A phenylalanine that sits in a helix, with acidic residues close by, is the most distinctive feature of this site. It belongs to the tissue inhibitor of metalloproteinase from Winogradskyella wandonensis, a relative of proteins known for blocking metalloproteinases. The binder is a nanobody, and both chains are numbered sequentially from their first residue.

Target sequence: MNDVKTEFKNSDIVLVGKVISKQEIDSEKGKINKFQVKVYRFYKGLNEKKTVAVYSPKGASSCGVNFEIGKVYILYGFEDGVFERYKTGKFAKSETYWTSRCHRNRKYSKQEISLIKKIATN
Starting nanobody sequence: QVQLQESGGGLVQAGGSLRLSCAKSGRGYLVLEFGWFRQAPGKEREFVAAINLYSGRTNYADSVKGRFTILRDKGMNTAYLQMNSLEPEDTAVYYCAAYAMNLRTGRREIFWGQGTQVTVSS

Co-folded model of the target and the binder:
Amino acid sequence: MNDVKTEFKNSDIVLVGKVISKQEIDSEKGKINKFQVKVYRFYKGLNEKKTVAVYSPKGASSCGVNFEIGKVYILYGFEDGVFERYKTGKFAKSETYWTSRCHRNRKYSKQEISLIKKIATN
Amino acid sequence: QVQLQESGGGLVQAGGSLRLSCAKSGRGYLVLEFGWFRQAPGKEREFVAAINLYSGRTNYADSVKGRFTILRDKGMNTAYLQMNSLEPEDTAVYYCAAYAMNLRTGRREIFWGQGTQVTVSS
């Protein structure tokens, strides 16, 4: 698992948000999770939306994440529109992101936020 | 690894239609987005169309919008490019691309097909 500085650098978005719903979606590899997340704060990413979709693999052997509904998390994720960037050279105006258990996601903590704030202001 | 194989190219008269297919094979990755690109002789490879497999969002180059449609199968293993109202300027090698997440590590990678020739005659 990466340290916070490396994870922040490698992420397209870093945010604090509350998981408000969870939906299972079919995939070629079985089920994946689609979470709706109410965003309290973006620390990285150019998004003004209050709620975003966050997708993740399901299952322990597939970097699956299992966020609890009603809980606040620190999320490290990436955009789903990489080929749109080929067209424009810019990040998409995306409301959809991906994450996984192989990323540094965790329940809200002041300690982790303090580390993120140091990285985001520098 | 992900392997992509295009098919459906060929010779067609101006005003005609073709449907390209891109079949994904291989294990260990979850494909998040398919894209189509093309390269005409003496030109750089250019973006044609993309589809996000889970949000359903599509994007098109201005030169093909309204004429081309990117599609996918239910199993999310195959992308299609329906090309209508073809013009001689659409003549190119068409490449399929996939943006995929490694299910063991969470790392993302872009995979490319070998290309299929489309030739539009007057």
């Amino acid at each position: 698992m990466n340290d916070v500085k490396t994870e922040f650098k490698n992420s397209d978005i870093v945010l604090v948000g509350k998981v408000i719903s969870k939906q299972e979606i079919d995939s070629e590899k079985g089920k994946i999770n689609k979470f709706q997340v109410k965003v309290y704060r973006f620390y990285k990413g150019l998004n003004e939306k209050k709620t975003v979709a966050v997708y993740s693999p399901k299952g322990a052997s597939s970097c699956g994440v299992n966020f609890e509904i009603g809980k606040v998390y620190i999320l490290y994720g990436f955009e789903d529109g990489v080929f749109e960037r080929y067209k424009t050279g810019k990040f998409a105006k995306s409301e959809t992101y991906w994450t996984s258990r192989c990323h540094r996601n965790r329940k809200y903590s002041k300690q982790e936020i303090s580390l993120i704030k140091k990285i985001a202001t520098n | 690894q992900v392997q992509l194989q295009e098919s459906g190219g060929g010779l067609v008269q101006a005003g005609g239609s073709l449907r390209l297919s891109c079949a994904k094979s291989g294990r260990g990755y979850l494909v998040l987005e398919f894209g189509w690109f093309r390269q005409a002789p003496g030109k750089e490879r250019e973006f044609v169309a993309a589809i996000n497999l889970y949000s359903g969002r599509t994007n098109y180059a201005d030169s093909v919008k309204g004429r081309f449609t990117i599609l996918r199968d239910k199993g999310m293993n195959t992308a299609y490019l329906q090309m209508n109202s073809l013009e001689p300027e659409d003549t190119a090698v068409y490449y399929c691309a996939a943006y995929a997440m490694n299910l063991r590590t969470g790392r993302r990678e872009i995979f490319w097909g070998q290309g299929t020739q489309v030739t539009v005659s007057s």

What does the site offer a binder? The phenylalanine is target Phe83. Near it lie Asp80 and Glu84, and further along are Phe78 and Trp98, two aromatic residues on strands. In the starting design, Phe37, Phe47, Ala97, Tyr99 and Ile110 of the nanobody gather on Phe83, while Leu30, Leu32, Tyr54 and Met101 cover Trp98. Every structure and every outcome here is computed, with no laboratory measurement behind it. Each mutation is tried on the working design, meaning the best one so far.

Two mutations come together: Phe34 to Met in CDR1 and Arg108 to Val in CDR3. Phe34 only grazes target Phe83, while Arg108 lies against target Phe78. What does the pair do to the binder's predicted affinity?

Result: It lowers it, so the starting design stays. Met34 still grazes Phe83 and Val108 still touches Phe78, but Tyr54 loses a backbone hydrogen bond to target Tyr55. Losing arginine's length and charge may matter, though the pair cannot show which mutation is responsible.

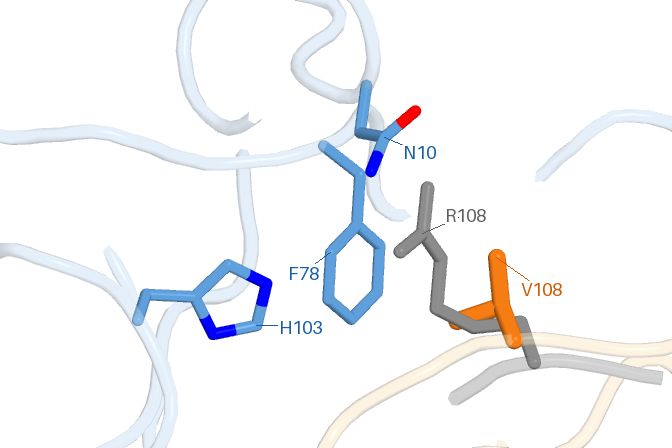
Close-up of Arg108 to Val, with the old side chain gray, the new one orange, and target residues Asn10, Phe78 and His103 blue. Dashes in these pictures mark polar contacts in a single prediction; only those that persist from model to model count as bonds in the text.

Tyr54 in CDR2 packs against target Ser27, Ile32, Tyr55 and Trp98, and its backbone hydrogen-bonds to Tyr55. The mutation is Tyr54 to Phe, which removes only a hydroxyl. Claim: the variant and the working design are predicted to bind about equally. True or false?

Result: False; the variant is predicted to bind worse, and it is set aside. Phe54 keeps all four packing partners, but the backbone bond to Tyr55 is gone, as is one from Asn52 to the backbone of Asp80. The tyrosine hydroxyl has no recorded partner on the target, so the contacts only partly explain the loss.

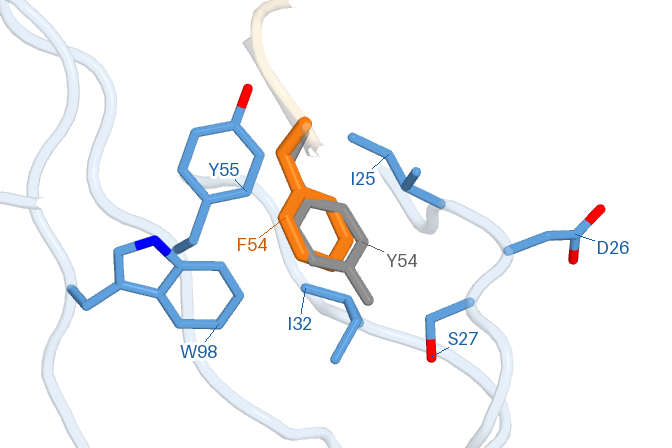
Close-up of Tyr54 to Phe, with target residues Ile25, Asp26, Ser27, Ile32, Tyr55 and Trp98.

Arg108 is tested alone this time, as Arg108 to Thr. The arginine lies against target Phe78. Can this mutation be ordered without worrying about losing binding?

Result: No, binding is expected to drop, and the starting design is kept. Thr108 still reaches Phe78, yet hydrogen bonds from Asn52 and Tyr54 disappear, and Glu33 moves close to the like-charged Asp80. Threonine, like valine, is shorter than arginine and uncharged, which probably suits this acidic neighborhood less well.

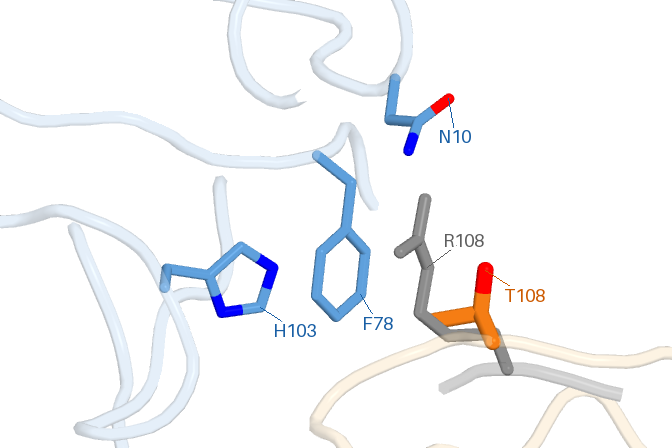
Close-up of Arg108 to Thr, with target residues Asn10, Phe78 and His103.

Met101 in CDR3 packs on target Pro57, Phe78 and Trp98. The mutation is Met101 to Ile, one greasy side chain for another. Would the swap improve the predicted binding?

Result: No, the model sees a setback, and the mutation is dropped. Ile101 touches only Phe78. Elsewhere, the salt bridge between Lys24 and target Glu28 is lost. The likely reason is shape: isoleucine is branched and shorter, so it covers less of this surface.

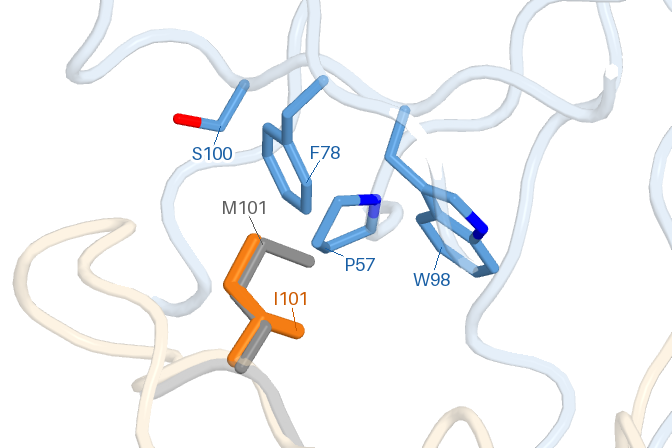
Close-up of Met101 to Ile, with target residues Pro57, Phe78, Trp98 and Ser100.

Glu33 in CDR1 packs on target Gly81 and Phe83, and its side chain hydrogen-bonds to the backbone of Val82 and Phe83. The mutation is Glu33 to Tyr. What does it do to predicted affinity?

Result: It lowers it, and the glutamate stays. Tyr33 packs on Asp80 and Phe83 and hydrogen-bonds to the backbone of Asp80, but both backbone bonds made by the glutamate are gone. A bulky aromatic ring is probably a poor stand-in for a compact acid here.

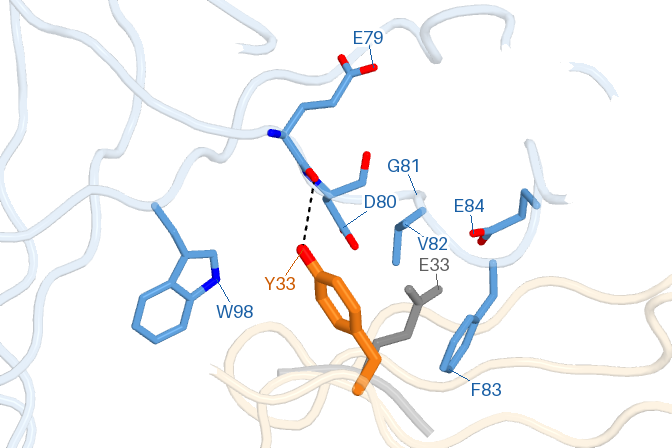
Close-up of Glu33 to Tyr, with target residues Glu79, Asp80, Gly81, Val82, Phe83, Glu84 and Trp98.

Gly106 in CDR3 has no side chain and lies close to target Cys63, Phe78, Ser100, Cys102 and His103 without firm contact. The mutation is Gly106 to His. Claim: the two designs are predicted to bind equally well. True or false?

Result: False; the variant is predicted to bind far worse, and it is rejected. His106 does gain hydrogen bonds to Glu7 and the backbone of Cys102, and packs on His103. However, the whole nanobody shifts, and Tyr54 loses contacts with Ser27 and Tyr55. The added bulk probably forces that move.

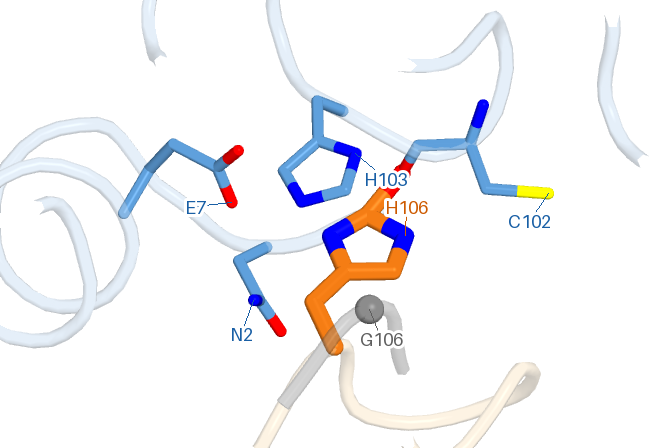
Close-up of Gly106 to His, the old binder laid onto the new pose, with target residues Asn2, Glu7, Cys102 and His103.

Ser55 in CDR2 sits beside target Tyr55, Asp80 and Thr96 but makes only slight contact. The mutation is Ser55 to Ala, which trims away a hydroxyl. Can it be ordered without fear of losing binding?

Result: Yes, binding is predicted to improve, and Ser55 to Ala joins the working design. Ala55 sits much as the serine did, and Leu30 newly packs on Ile32. The hydroxyl had no recorded hydrogen bond to the target, so removing it may simply cost nothing; the contacts hardly account for a gain.

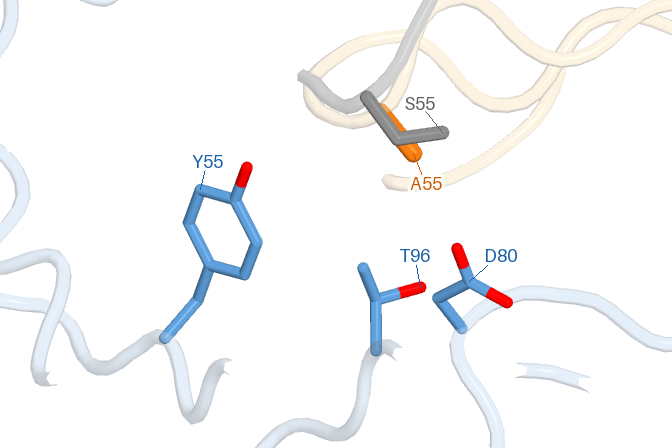
Close-up of Ser55 to Ala, with target residues Tyr55, Asp80 and Thr96.

The same position is tested with a larger greasy side chain, Ala55 to Ile. The alanine only skims Tyr55, Asp80 and Thr96. Would this swap improve the predicted binding?

Result: No, it is a predicted setback, and alanine stays. Ile55 does pack on Tyr55 and Thr96, but Asn52 loses its packing on Asp80, Tyr54 its packing on Tyr55, and Ile110 its contact with Val82. The extra bulk probably disturbs its neighbors.

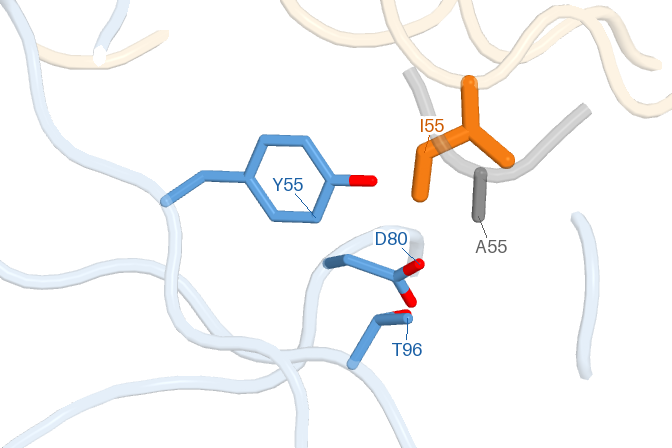
Close-up of Ala55 to Ile, with target residues Tyr55, Asp80 and Thr96.

Tyr29 in CDR1 lies at the edge of the interface, with only slight contact to target Lys29. The mutation is Tyr29 to Asp. What does it do to predicted affinity?

Result: Nothing meaningful; the prediction holds steady, and the tyrosine is kept. Asp29 stays near Glu28 and Lys29 without firm contact to either. A side chain this peripheral probably has little to gain or lose.

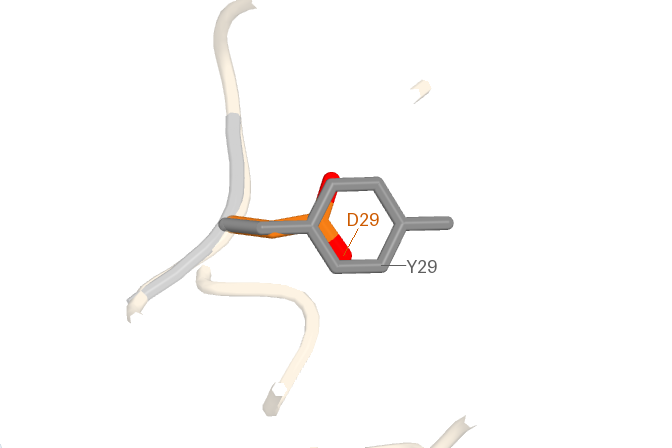
Close-up of Tyr29 to Asp, with no target residue close enough to be drawn.

Two mutations arrive together: Leu32 to Ile in CDR1 and Tyr99 to Ser in CDR3. Leu32 packs on target Phe78 and Trp98, while Tyr99 packs on Asp80, Gly81, Val82 and Phe83. Claim: the double variant and the working design are predicted to bind about equally. True or false?

Result: False; the variant is predicted to bind better, and both mutations are carried forward. Ile32 keeps its two aromatic partners, and Ser99 keeps only Phe83. Arg108 now hydrogen-bonds to the backbone of Glu79 and packs on Val82. The smaller Ser99 may make room for that, but the pair cannot divide the credit.

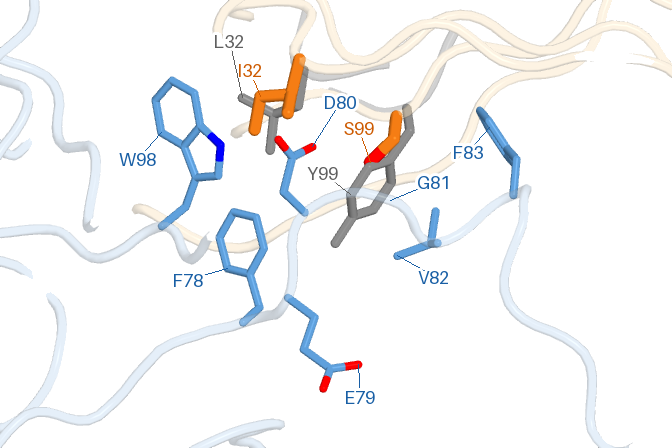
Close-up of Tyr99 to Ser and Leu32 to Ile, with target residues Phe78, Glu79, Asp80, Gly81, Val82, Phe83 and Trp98.

Gly35, at the end of CDR1, comes close to target Phe83 but hardly contacts it. The mutation is Gly35 to Asn. Can it be ordered without worrying about binding?

Result: No, binding is predicted to fall a long way, and glycine stays. The model no longer places the nanobody reliably, so no new contacts can be read. Asparagine brings bulk and polarity where there was no side chain, and there is probably no room for it.

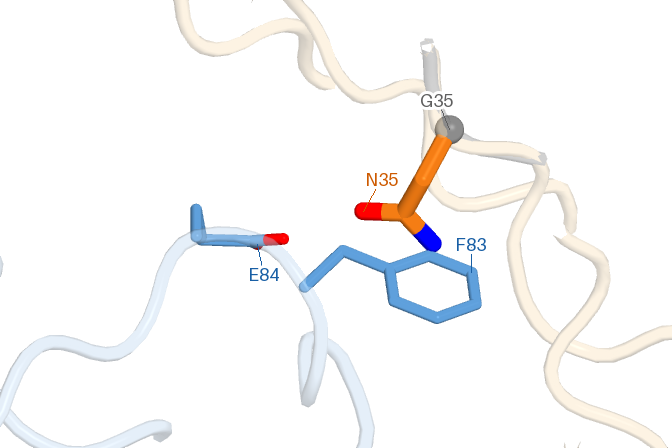
Close-up of Gly35 to Asn, laid onto the earlier design's pose, with target residues Phe83 and Glu84.

Glu33 returns with a gentler change, Glu33 to Asp, which keeps the charge and shortens the side chain. The glutamate packs on target Gly81 and Phe83, hydrogen-bonds to the backbone of Val82 and Phe83, and sits near the like-charged Glu84. Would the swap improve the predicted binding?

Result: Yes, an improvement is predicted, and Asp33 enters the working design. It packs on Asp80 and Phe83 and hydrogen-bonds to the backbone of Gly81, while Arg107 gains a bond to the backbone of Cys102. Asp33 is now near Asp80, another like charge, and Arg57 loses its salt bridge with Glu84. The shorter acid probably fits better, despite those costs.

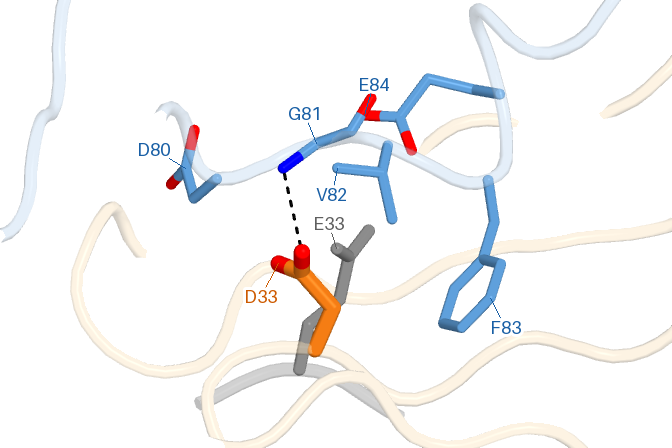
Close-up of Glu33 to Asp, with target residues Asp80, Gly81, Val82, Phe83 and Glu84.

Tyr29 is tried again, now as Tyr29 to Thr. The tyrosine lies near target Glu28 and Lys29 with little real contact. What happens to predicted affinity?

Result: Nothing meaningful; it holds steady, and tyrosine remains. Thr29 is just as peripheral. Small rearrangements nearby, including new packing of Lys24 on Glu28 and a lost contact between Leu103 and Lys29, seem to balance out.

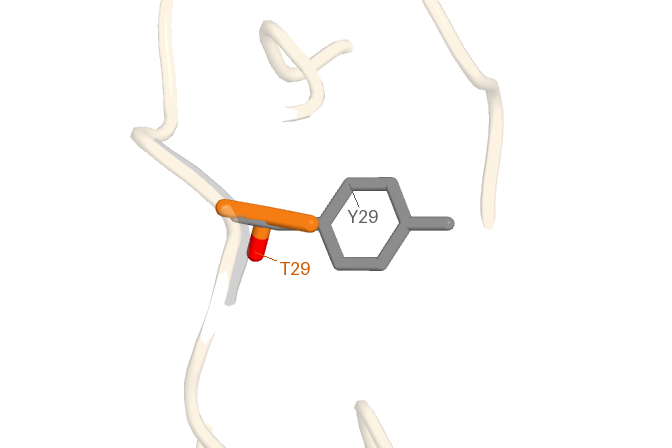
Close-up of Tyr29 to Thr, with no target residue close enough to be drawn.

Leu103 in CDR3 packs on target Lys29, Pro57 and Ser62. The mutation is Leu103 to Tyr. Claim: the variant and the working design are predicted to bind about equally. True or false?

Result: True, about equally, so leucine stays. Tyr103 keeps Pro57 and Ser62 but gives up Lys29. Both side chains are large enough to cover the proline, which may be why little changes.

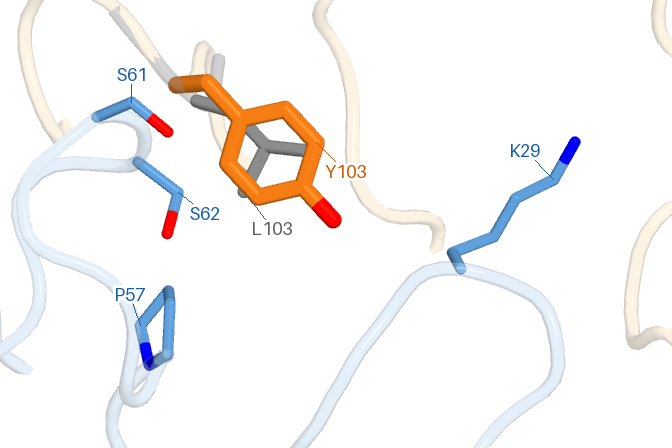
Close-up of Leu103 to Tyr, with target residues Lys29, Pro57, Ser61 and Ser62.

Two CDR1 mutations come as a pair: Gly28 to Lys and Leu30 to Ile. Gly28 only skims target Lys29, while Leu30 packs on Lys29 and Trp98. Can the pair be ordered without worrying about binding?

Result: Yes, binding is predicted to hold steady, though without a gain, so neither is adopted. Ile30 keeps both partners, and Lys28 adds no firm contact. Leucine and isoleucine are similar in size and greasiness, which fits the result, although a pair could hide opposing effects.

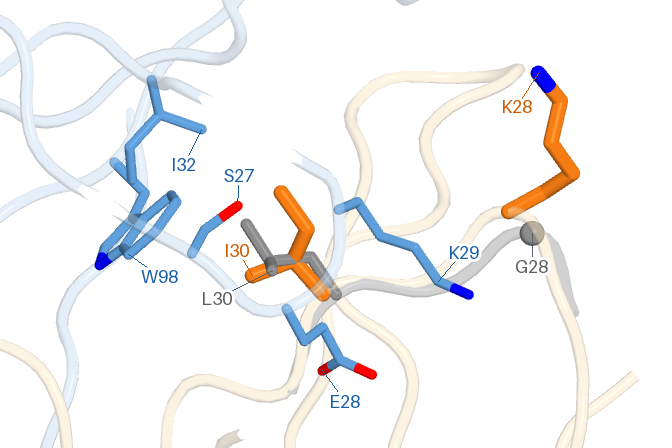
Close-up of Leu30 to Ile and Gly28 to Lys, with target residues Ser27, Glu28, Lys29, Ile32 and Trp98.

Ala50 in CDR2 packs on target Glu84. The mutation is Ala50 to Leu. Would this larger side chain improve the predicted binding?

Result: No, a setback is predicted, and alanine stays. Leu50 gains Phe83, but Phe47 loses its own contact there, and Asp33 no longer packs on Asp80. The added bulk probably crowds side chains that were already doing the job.

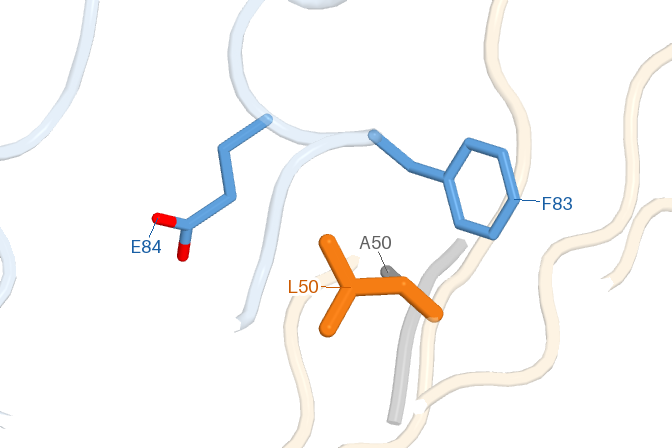
Close-up of Ala50 to Leu, with target residues Phe83 and Glu84.

Which design comes out best? It is the one carrying Ser55 to Ala, Leu32 to Ile, Tyr99 to Ser and Glu33 to Asp, and it is predicted to bind far better than the starting design.

Final nanobody sequence: QVQLQESGGGLVQAGGSLRLSCAKSGRGYLVIDFGWFRQAPGKEREFVAAINLYAGRTNYADSVKGRFTILRDKGMNTAYLQMNSLEPEDTAVYYCAASAMNLRTGRREIFWGQGTQVTVSS

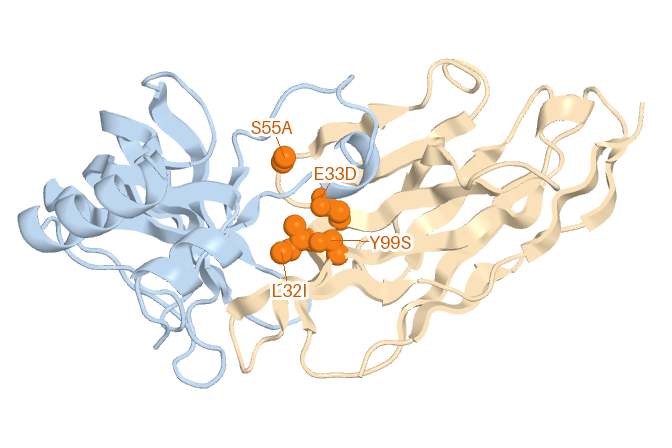
The whole final complex, target pale blue and binder pale orange, with the side chains that differ from the start as orange spheres.

So what does this target want from a binder? The predictions favor greasy cover over Trp98 and Phe78, supplied by Leu30, Ile32, Tyr54 and Met101. Position 54 favors tyrosine over phenylalanine, and position 101 favors flexible methionine over isoleucine. Position 30 appears to accept leucine or isoleucine, and position 103 leucine or tyrosine.

What suits the stretch around Phe83? A short acid at position 33 does best, aspartate ahead of glutamate and both ahead of tyrosine. Serine at 99 looks favorable, but it came with Ile32, so its own share is unknown.

Where does charge help? The target's acidic residues favor basic partners: in the final model, Lys24 pairs with Glu28, Arg107 with Glu7, and Arg108 with Asp12. Of these, only Arg108 was tested, and threonine there is predicted to weaken binding.

What is best avoided? Bulk in tight places: the predictions favor keeping glycine at 35 and 106, and alanine at 50 and 55. New contacts made by a larger side chain did not make up for disturbed neighbors. Position 29, at the edge, seems free to vary.